Antibody binding to a YozE SAM-like domain

A lone arginine stands among the aspartates and glutamates of this site, beside a hydrophobic patch of phenylalanine and leucines. The target was a YozE SAM-like domain-containing protein from Roseococcus, possibly just one domain of it, and the binder was an antibody Fv. All structures and binding effects here are computed estimates that experiments would have to confirm.

Target sequence: MLSFQEYVETCRFEDSPEADFVQRAQADGRVAGASSWEELREYLEGELNADAEEMEAAKSVWQAFEQAQVR

Starting design: VH: EVQLVQSGAEVKKPGDSLKISCKGSGYTFTNFFIGWVRQKPGKGLEWMGIIYPRNSNTRYSPSSLGQVSISVDKSISTAYLQWSSLKASDTAMYYCAREFNDPKRLFTRGAFGYWGQGTLVTVSS VL: QSVLTQPPSVSAAPGQKVTISCSGSNSNLGKPRVSWYQQLPETAPKLLIYENNKRPSGIPDRFSGSKSGTSATLGITGLQTGDEADYYCGTGKGSSSPRVFGTGTKVTVL

Predicted complex (target, then binder):
């Protein structure tokens, strides 16, 4: 299975909030090291005070990661 | 300590090529955008473009697109701004700048937090 | 293209307050995030304010920022002679850095 950390190192997003999130995931091991959406969401909301736009971007990337797992 | 150290001043003639550099230290070079900003004599700041060093994803301002090239050499933590043919109107101070990042934030958006000392480029016949 | 308009100059006596406006015409593509920069004579710009109203570590609280619609304001209270500089706003839609800078404002301490 592909880890979220492995996914974010190779995924591509256009200039977008999703691309901003991927950049931060590459720089923050607690973001990239999340093993579930719930773990990621709790960190983003609880410690990083992510707003709705930031959370939407993170969820979009996580959903793309989950789809890459199915391939 | 984050530092951006730029190459020295240049005196050139129209038509000359030039490559100026910006070396980053005190941080993981591939994790942060580097931008280039010019300031013509007596004028304000003008954004030229930005590069993400991890994958070389690059964006240019409309006035810079096709006029300059932005690149990186990750092995030496260095960003470049390059002209193939300088014009007198390219006379300016050129700054590199790194995005500001708060490690306790998901995004720290819309700011240059660290700046190089500038490279003065003078183009005259 | 978007232009961020600032007054060319403002001035006040030491200890007074000045405000610097930054007005844009291109706010309909998303929420711009305003940053403010100080450029002392013959030096590189220095970040004063990010995300409209936040100060980086080391920036005193007499520098403040606010934003309403397509307009932003930098406030400087307790004006000091060391505050004589050019001040620029910067914005960028959905970007991690500014892509447009204001026209600049020279602050003079009388």
């Amino acid at each position: 299975m592909l880890s979220f950390q492995e996914y974010v190192e190779t995924c591509r997003f256009e200039d977008s909030p999703e691309a901003d999130f991927v950049q931060r995931a590459q720089a923050d091991g607690r973001v990239a090291g999340a093993s579930s959406w719930e773990e990621l969401r709790e960190y983003l909301e609880g410690e990083l005070n992510a707003d709705a736009e930031e959370m939407e971007a993170a969820k979009s990337v996580w959903q793309a990661f989950e789809q890459a797992q199915v391939r | 300590e984050v530092q951006l150290v730029q190459s020295g001043a240049e005196v050139k003639k129209p038509g000359d090529s030039l490559k100026i550099s910006c070396k980053g230290s005190g941080y993981t070079f591939t994790n942060f955008f580097i931008g280039w900003v010019r300031q013509k004599p007596g004028k304000g700041l003008e954004w030229m473009g930005i590069i993400y060093p991890r994958n070389s994803n690059t964006r240019y301002s409309p006035s810079s697109l096709g006029q300059v090239s932005i690149s990186v050499d990750k092995s030496i933590s260095t960003a470049y701004l390059q002209w193939s043919s300088l014009k007198a109107s390219d006379t300016a101070m050129y700054y590199c700048a790194r995005e500001f990042n708060d490690p306790k934030r998901l995004f720290t958006r819309g700011a240059f937090g660290y700046w190089g000392q500038g490279t003065l480029v003078t183009v005259s016949s | 293209q978007s232009v961020l308009t600032q007054p060319p100059s403002v001035s006040a006596a030491p200890g007074q307050k000045v405000t610097i406006s930054c007005s844009g015409s291109n706010s309909n593509l998303g929420k711009p995030r305003v940053s403010w920069y100080q450029q002392l004579p013959e030096t590189a710009p220095k970040l004063l304010i990010y995300e409209n109203n936040k100060r980086p570590s080391g920036i005193p609280d007499r520098f403040s920022g606010s934003k309403s619609g397509t307009s932003a304001t930098l406030g400087i209270t307790g004006l000091q002679t060391g505050d004589e500089a050019d001040y620029y706003c910067g914005t960028g839609k959905g970007s991690s850095s500014p892509r447009v800078f204001g026209t600049g404002t020279k602050v003079t301490v009388l």

Numbering runs sequentially along each chain. Binder residues are marked heavy-chain or light-chain, and all others belong to the target. At the start, heavy-chain CDR-H3 covered the hydrophobic patch around Phe21, while CDR-H1 and CDR-H2 met Gln23 and Gln26.

The first step, heavy-chain N57Q and N101Y, was predicted to be favorable for binding. In CDR-H3, heavy-chain Asn101 had only grazed Arg24, whereas the tyrosine packed against it and hydrogen-bonded to it. Position 57, in CDR-H2, made no steady contact either way, so the tyrosine was the likelier contributor, though it was not tested alone. Both substitutions were kept.

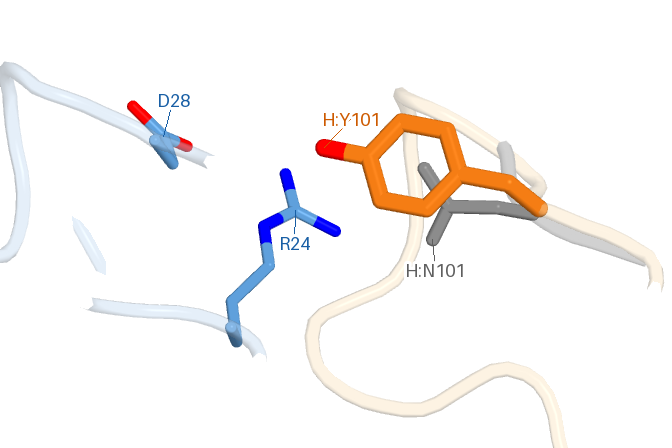
Heavy-chain N101Y near Arg24 and Asp28, with the old side chain in gray, the new one in orange and target residues in blue. Throughout, dashed lines are the polar contacts of just the one model drawn; the text follows the consensus of the predictions, so the two can differ.

Next came heavy-chain Q57N and F107G. Of the two, this variant and the best design so far, the latter was by far the better predicted binder. Heavy-chain Phe107 in CDR-H3 had lain against Pro17, Asp20, Phe21 and Glu54. Glycine offers no side chain and loosens a loop, which may explain the result, but the variant could not be placed on the target with confidence.

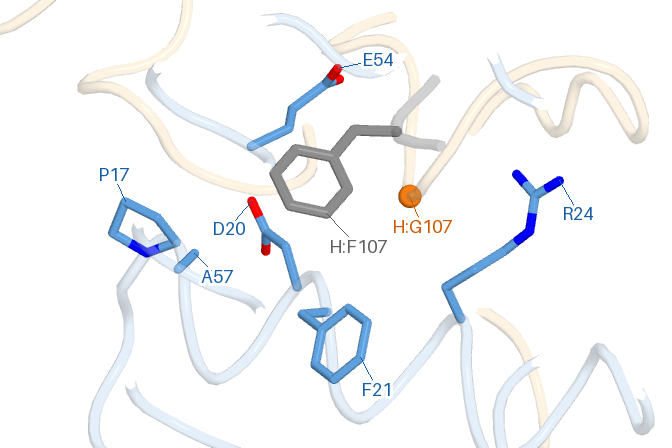
Heavy-chain F107G with Pro17, Asp20, Phe21 and Glu54.

In the presence of heavy-chain F33M and F107I, predicted binding appeared essentially unaffected. Methionine in CDR-H1 mostly lost the phenylalanine's packing on Gln23, and isoleucine kept Asp20 and Glu54 while giving up Pro17 and Phe21. Neither ring seemed indispensable, but the pair was not adopted.

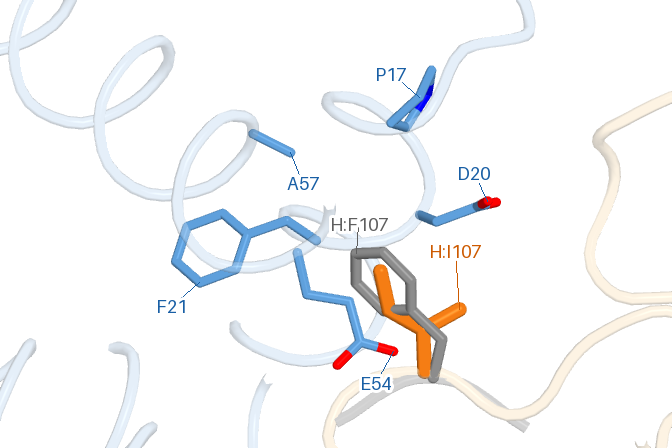
Heavy-chain F107I with Pro17, Asp20, Phe21 and Glu54.

Heavy-chain N31I and Y52W, with light-chain G94N, were computed to be unfavorable and were dropped. The isoleucine in CDR-H1 retained a backbone hydrogen bond to Gln23 and added packing on Gln26, and the asparagine in CDR-L3 reached Asp20. Tryptophan in CDR-H2, however, lacked the tyrosine's hydrogen bond to Gln26, and heavy-chain Arg54 lost its bond to that residue's backbone. Added packing may not have repaid the lost polar contacts.

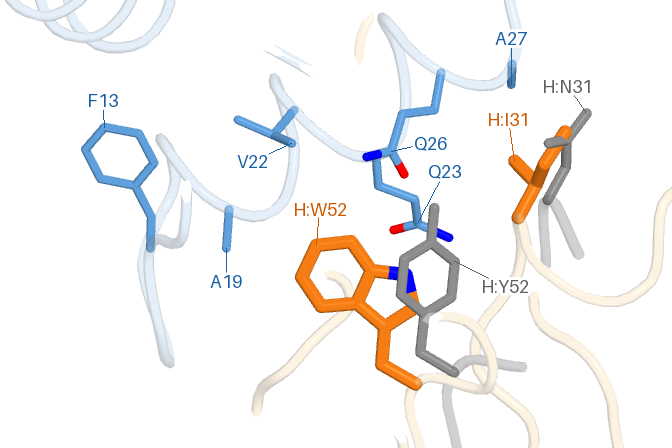
Heavy-chain N31I and Y52W with Gln23, Gln26 and Ala27.

Between a variant carrying heavy-chain R54Y and L106Q plus light-chain S95T and the best design so far, the prediction strongly preferred the existing design. Heavy-chain Arg54 had formed a salt bridge with Glu9, which tyrosine cannot do. Heavy-chain Leu106 in CDR-H3 had nestled among Phe21, Leu44 and Leu48, an unpromising place for a polar amide. Light-chain Ser95 in CDR-L3 had bonded to Asp20 through its backbone. The variant had no reliable pose, so these explanations remained tentative.

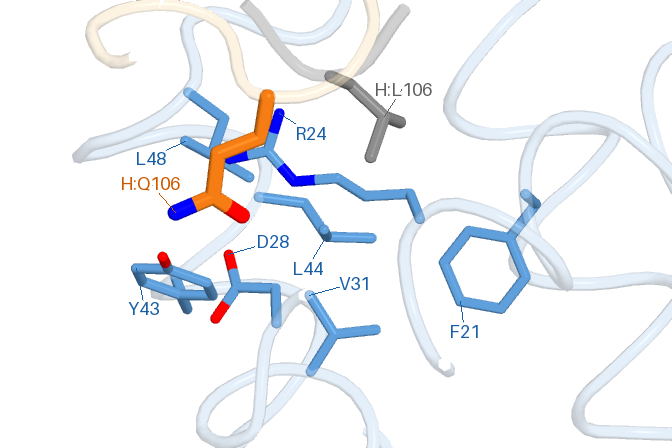
Heavy-chain L106Q, laid onto the earlier design's pose, with Phe21, Arg24, Leu44 and Leu48.

With heavy-chain E99D and light-chain G94R, modelled binding appeared enhanced. Where glycine had hardly met the target, light-chain Arg94 formed a salt bridge with Asp15 and lay along Ser16, Pro17 and Asp20. A long, positive side chain suits this acidic stretch and probably outweighed the hydrogen bond to Gln23 lost on shortening the CDR-H3 glutamate. Both substitutions were carried forward.

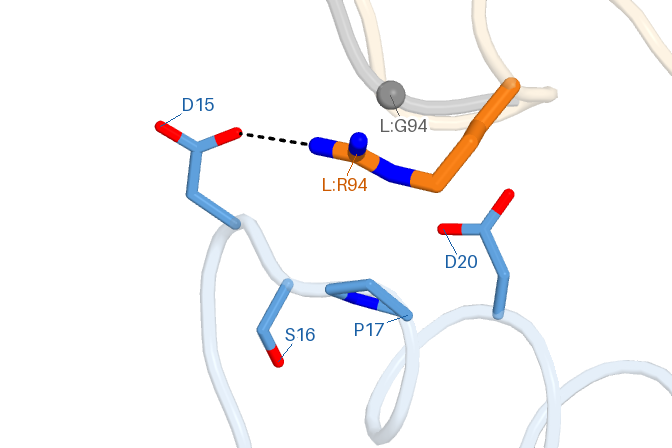
Light-chain G94R with Asp15, Ser16, Pro17 and Asp20.

Heavy-chain D102S alone was predicted to be unfavorable and was set aside. Both aspartate and serine at this CDR-H3 position only brushed Arg24, but the neighboring heavy-chain Pro103 lost its backbone hydrogen bond to that arginine. The effect may therefore have come through the shape of the loop.

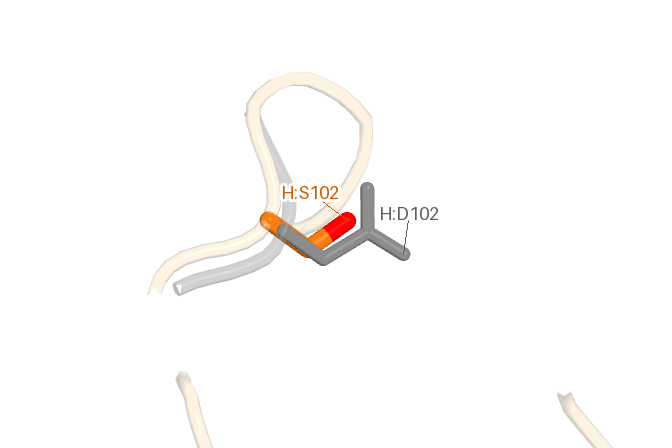
Heavy-chain D102S, with no target residue close enough to be drawn.

Heavy-chain L106K and light-chain R94S followed, and of the two designs, the best so far was expected to bind much better. Lysine retained only Leu48 from the leucine's packing partners and lost the backbone bond to Arg24, while serine gave up the salt bridge to Asp15. New heavy-chain contacts with Phe13 suggested that the antibody had shifted. A charge in the hydrophobic patch and the loss of one at the acidic loop could both have contributed.

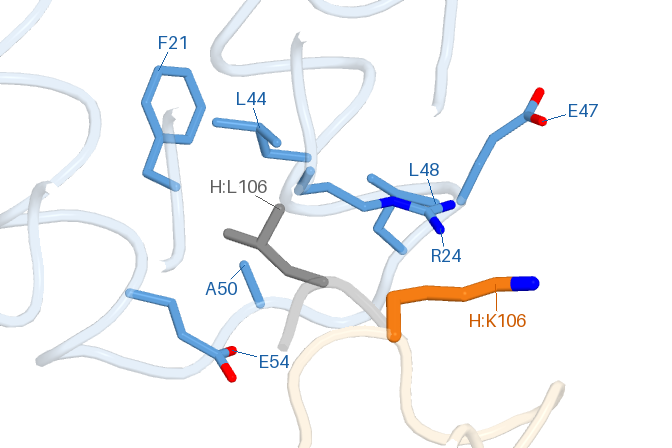
Heavy-chain L106K with Phe21, Arg24, Leu44 and Leu48.

In the presence of heavy-chain D102S and F107L and light-chain K54R, predicted binding appeared enhanced, and all three were kept. This time heavy-chain Ser102 bonded to Arg24 through its backbone, as the bond from heavy-chain Pro103 disappeared. The leucine packed on Asp20 and Glu54 without reaching Pro17 or Phe21, and the arginine in CDR-L2 just grazed Asn49. Heavy-chain Phe32 and Tyr101 also settled against Ala27. Since D102S had fared worse alone, its value seemed to depend on the accompanying substitutions.

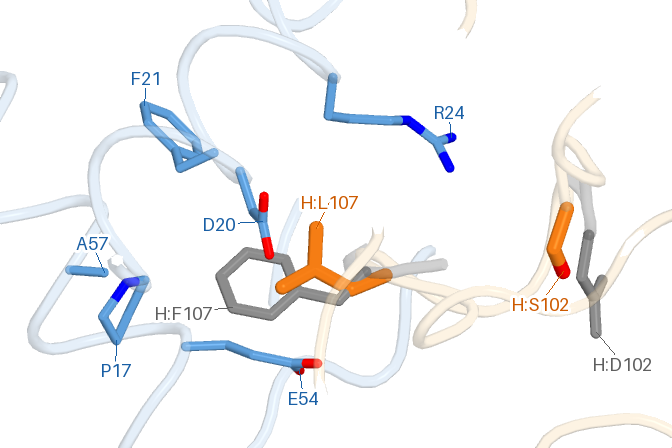
Heavy-chain F107L and D102S with Asp20, Phe21, Arg24 and Glu54.

Restoring three starting residues through heavy-chain Q57N and L107F and light-chain R94G was computed to be strongly unfavorable. The phenylalanine regained Pro17 and Phe21, and position 57 still made no steady contact. Glycine, however, forfeited the Asp15 salt bridge, and heavy-chain Tyr101 lost its hold on Asp28. The step supported the value of light-chain Arg94 without isolating it.

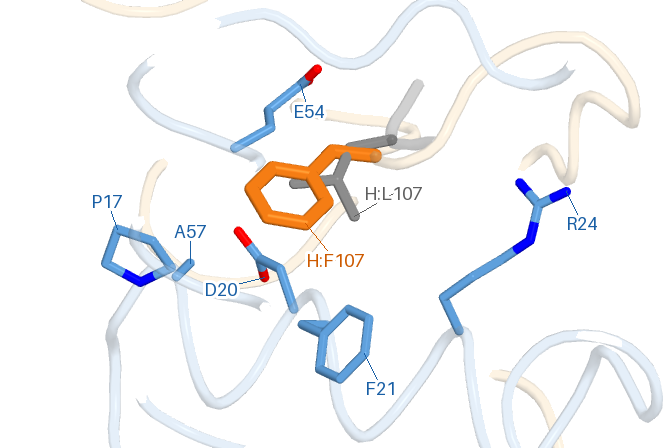
Heavy-chain L107F with Pro17, Asp20, Phe21 and Glu54.

When heavy-chain Y52F and L106Y were compared with the best design so far, the variant was much the weaker predicted binder. Without its hydroxyl, the CDR-H2 ring left Gln23 and Gln26 for Phe13. The new tyrosine kept most of the leucine's contacts but no longer packed on Arg24, and neighboring CDR-H3 contacts with Asn49 vanished. The missing hydroxyl, the extra bulk or both may have been responsible.

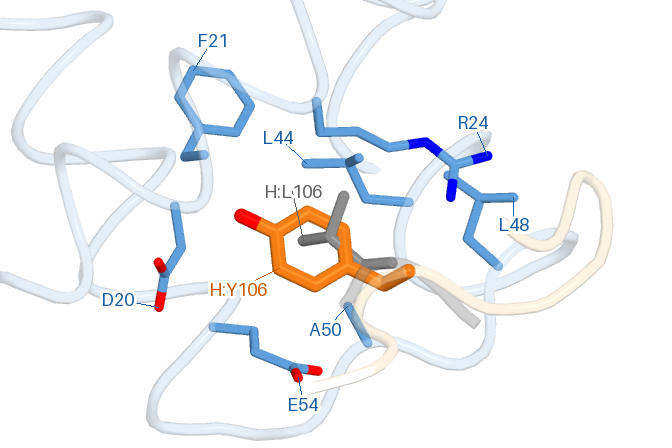
Heavy-chain L106Y with Phe21, Arg24, Leu44 and Leu48.

With heavy-chain F33Y, R54N and K104R, modelled binding appeared greatly diminished. Beforehand, heavy-chain Phe33 had packed on Gln23, heavy-chain Arg54 had engaged Glu9 and Gln26, and heavy-chain Lys104 in CDR-H3 had bonded to Asn49 through its backbone. Asparagine lacks arginine's reach and charge, making R54N a plausible cause, but the variant's position on the target was too uncertain to tell.

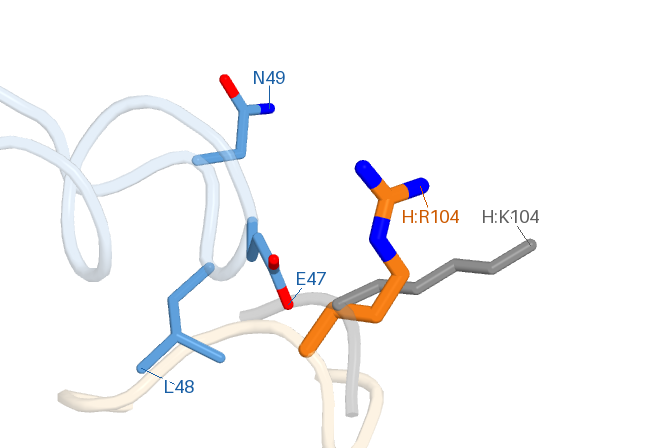
Heavy-chain K104R with Glu47, Leu48 and Asn49.

Heavy-chain Y101H and L106I, with light-chain R94H, were predicted to be highly unfavorable. The heavy-chain histidine turned to Gln23, abandoning Arg24, Ala27 and Asp28. Isoleucine packed on the same residues as leucine but lost the backbone bonds to Arg24 and Leu48, perhaps because its branching altered the loop. The light-chain histidine hydrogen-bonded to Ser16 and Asp20 but, being mostly uncharged, did not replace the Asp15 salt bridge.

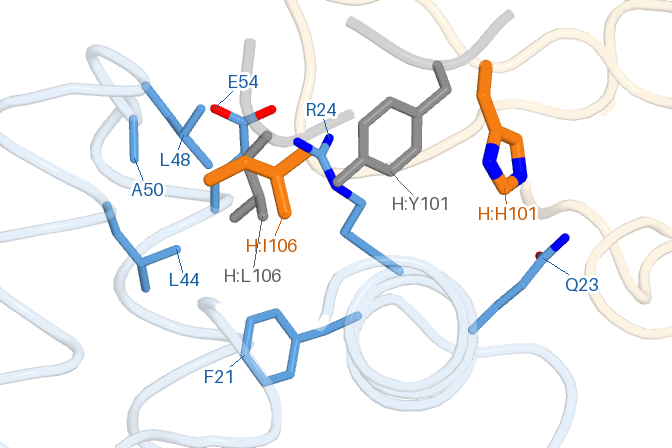
Heavy-chain L106I and Y101H with Phe21, Gln23, Arg24 and Leu48.

Of the heavy-chain F100Y variant and the best design so far, the better predicted binder was the variant, which was adopted. Neither ring at this CDR-H3 position touched the target steadily, so the contacts did not explain the gain.

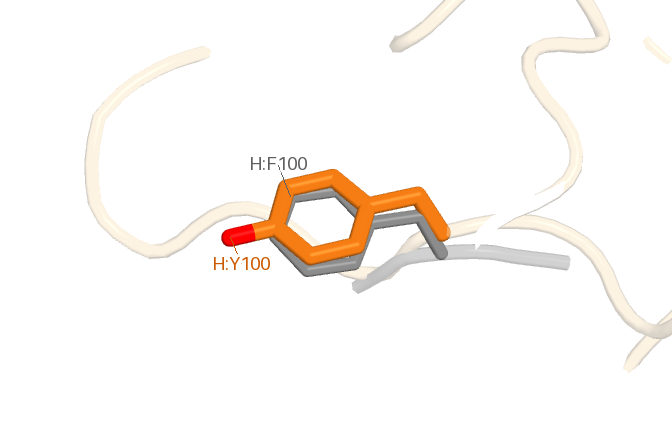
Heavy-chain F100Y, with no target residue near enough to be drawn.

In the presence of heavy-chain F32E, computed binding appeared sharply diminished. The CDR-H1 phenylalanine had packed on Ala27, whereas glutamate only skimmed Gln23. Heavy-chain Tyr101 also lost its packing on Ala27 and Asp28. The ring probably supported that neighbor, and an added negative charge was unlikely to suit such an acidic target.

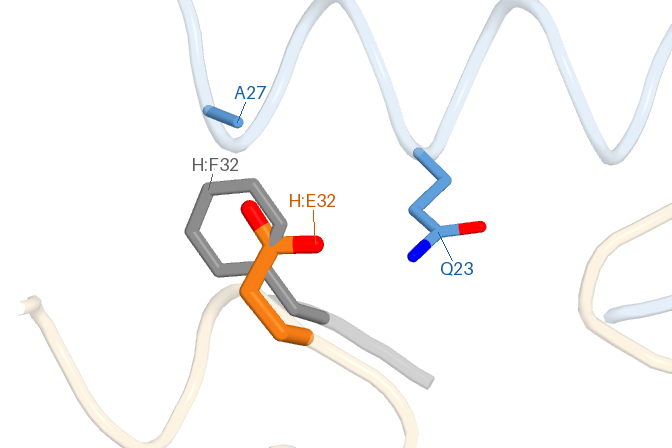
Heavy-chain F32E with Gln23 and Ala27.

Heavy-chain S102D was predicted to be strongly unfavorable. The aspartate lost the serine's backbone bond to Arg24, and although heavy-chain Pro103 regained its own, heavy-chain Tyr101 lost packing and heavy-chain Lys104 released Asn49. Aspartate had been preferred in an earlier background and serine was preferred here, suggesting that this position tuned the loop according to its surroundings.

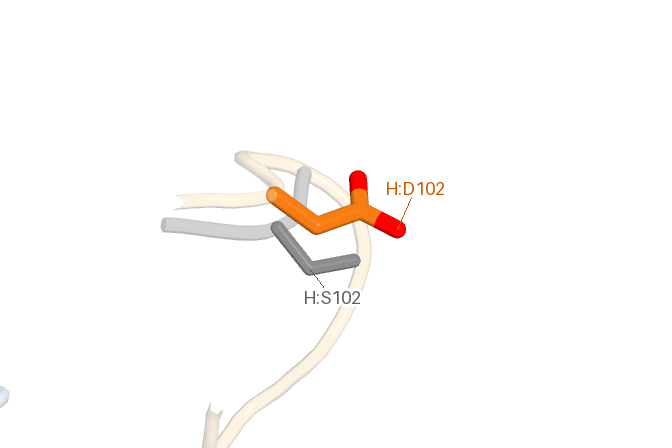
Heavy-chain S102D, with no target residue close enough to be drawn.

The best design overall carried heavy-chain N57Q, E99D, F100Y, N101Y, D102S and F107L, and light-chain K54R and G94R. It was predicted to bind far better than the starting design, with a confidently modelled interface.

Final design: VH: EVQLVQSGAEVKKPGDSLKISCKGSGYTFTNFFIGWVRQKPGKGLEWMGIIYPRNSQTRYSPSSLGQVSISVDKSISTAYLQWSSLKASDTAMYYCARDYYSPKRLLTRGAFGYWGQGTLVTVSS VL: QSVLTQPPSVSAAPGQKVTISCSGSNSNLGKPRVSWYQQLPETAPKLLIYENNRRPSGIPDRFSGSKSGTSATLGITGLQTGDEADYYCGTGKRSSSPRVFGTGTKVTVL

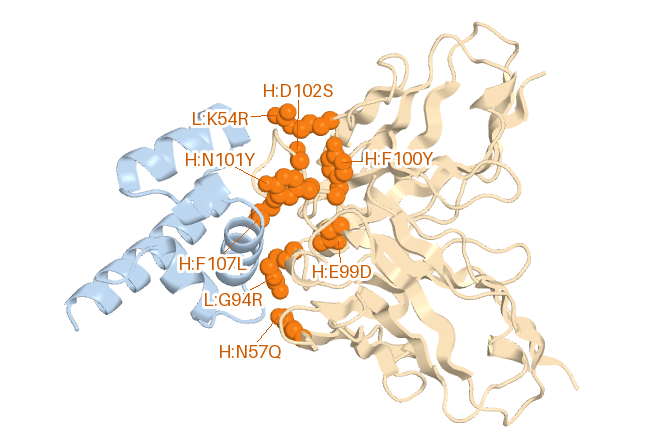
The final complex, with the target in pale blue, the binder in pale orange and side chains that differ from the start as orange spheres.

For this target, the predictions favored leucine at heavy-chain 106, seated among Phe21, Leu44 and Leu48 with its backbone bonded to Arg24 and Leu48. Every variant replacing it fared far worse, though each carried other substitutions too. Heavy-chain 107 accepted an aliphatic side chain as well as a ring. Around Arg24, Ala27 and Asp28, the predictions favored aromatic heavy-chain Phe32 and Tyr101, with heavy-chain Ser102 suiting the final loop, and at Gln26 they favored the hydroxyl of heavy-chain Tyr52.

The acidic rim was best matched by arginines: light-chain 94 at Asp15, heavy-chain 54 at Glu9, and heavy-chain 105 and 109, which were never varied, at Asp51 and Glu54. The predictions argued against giving up these salt bridges, placing polar or charged side chains in the hydrophobic patch, using glycine at heavy-chain 107 or glutamate at heavy-chain 32, and assuming that a CDR-H3 substitution would behave alike in every background.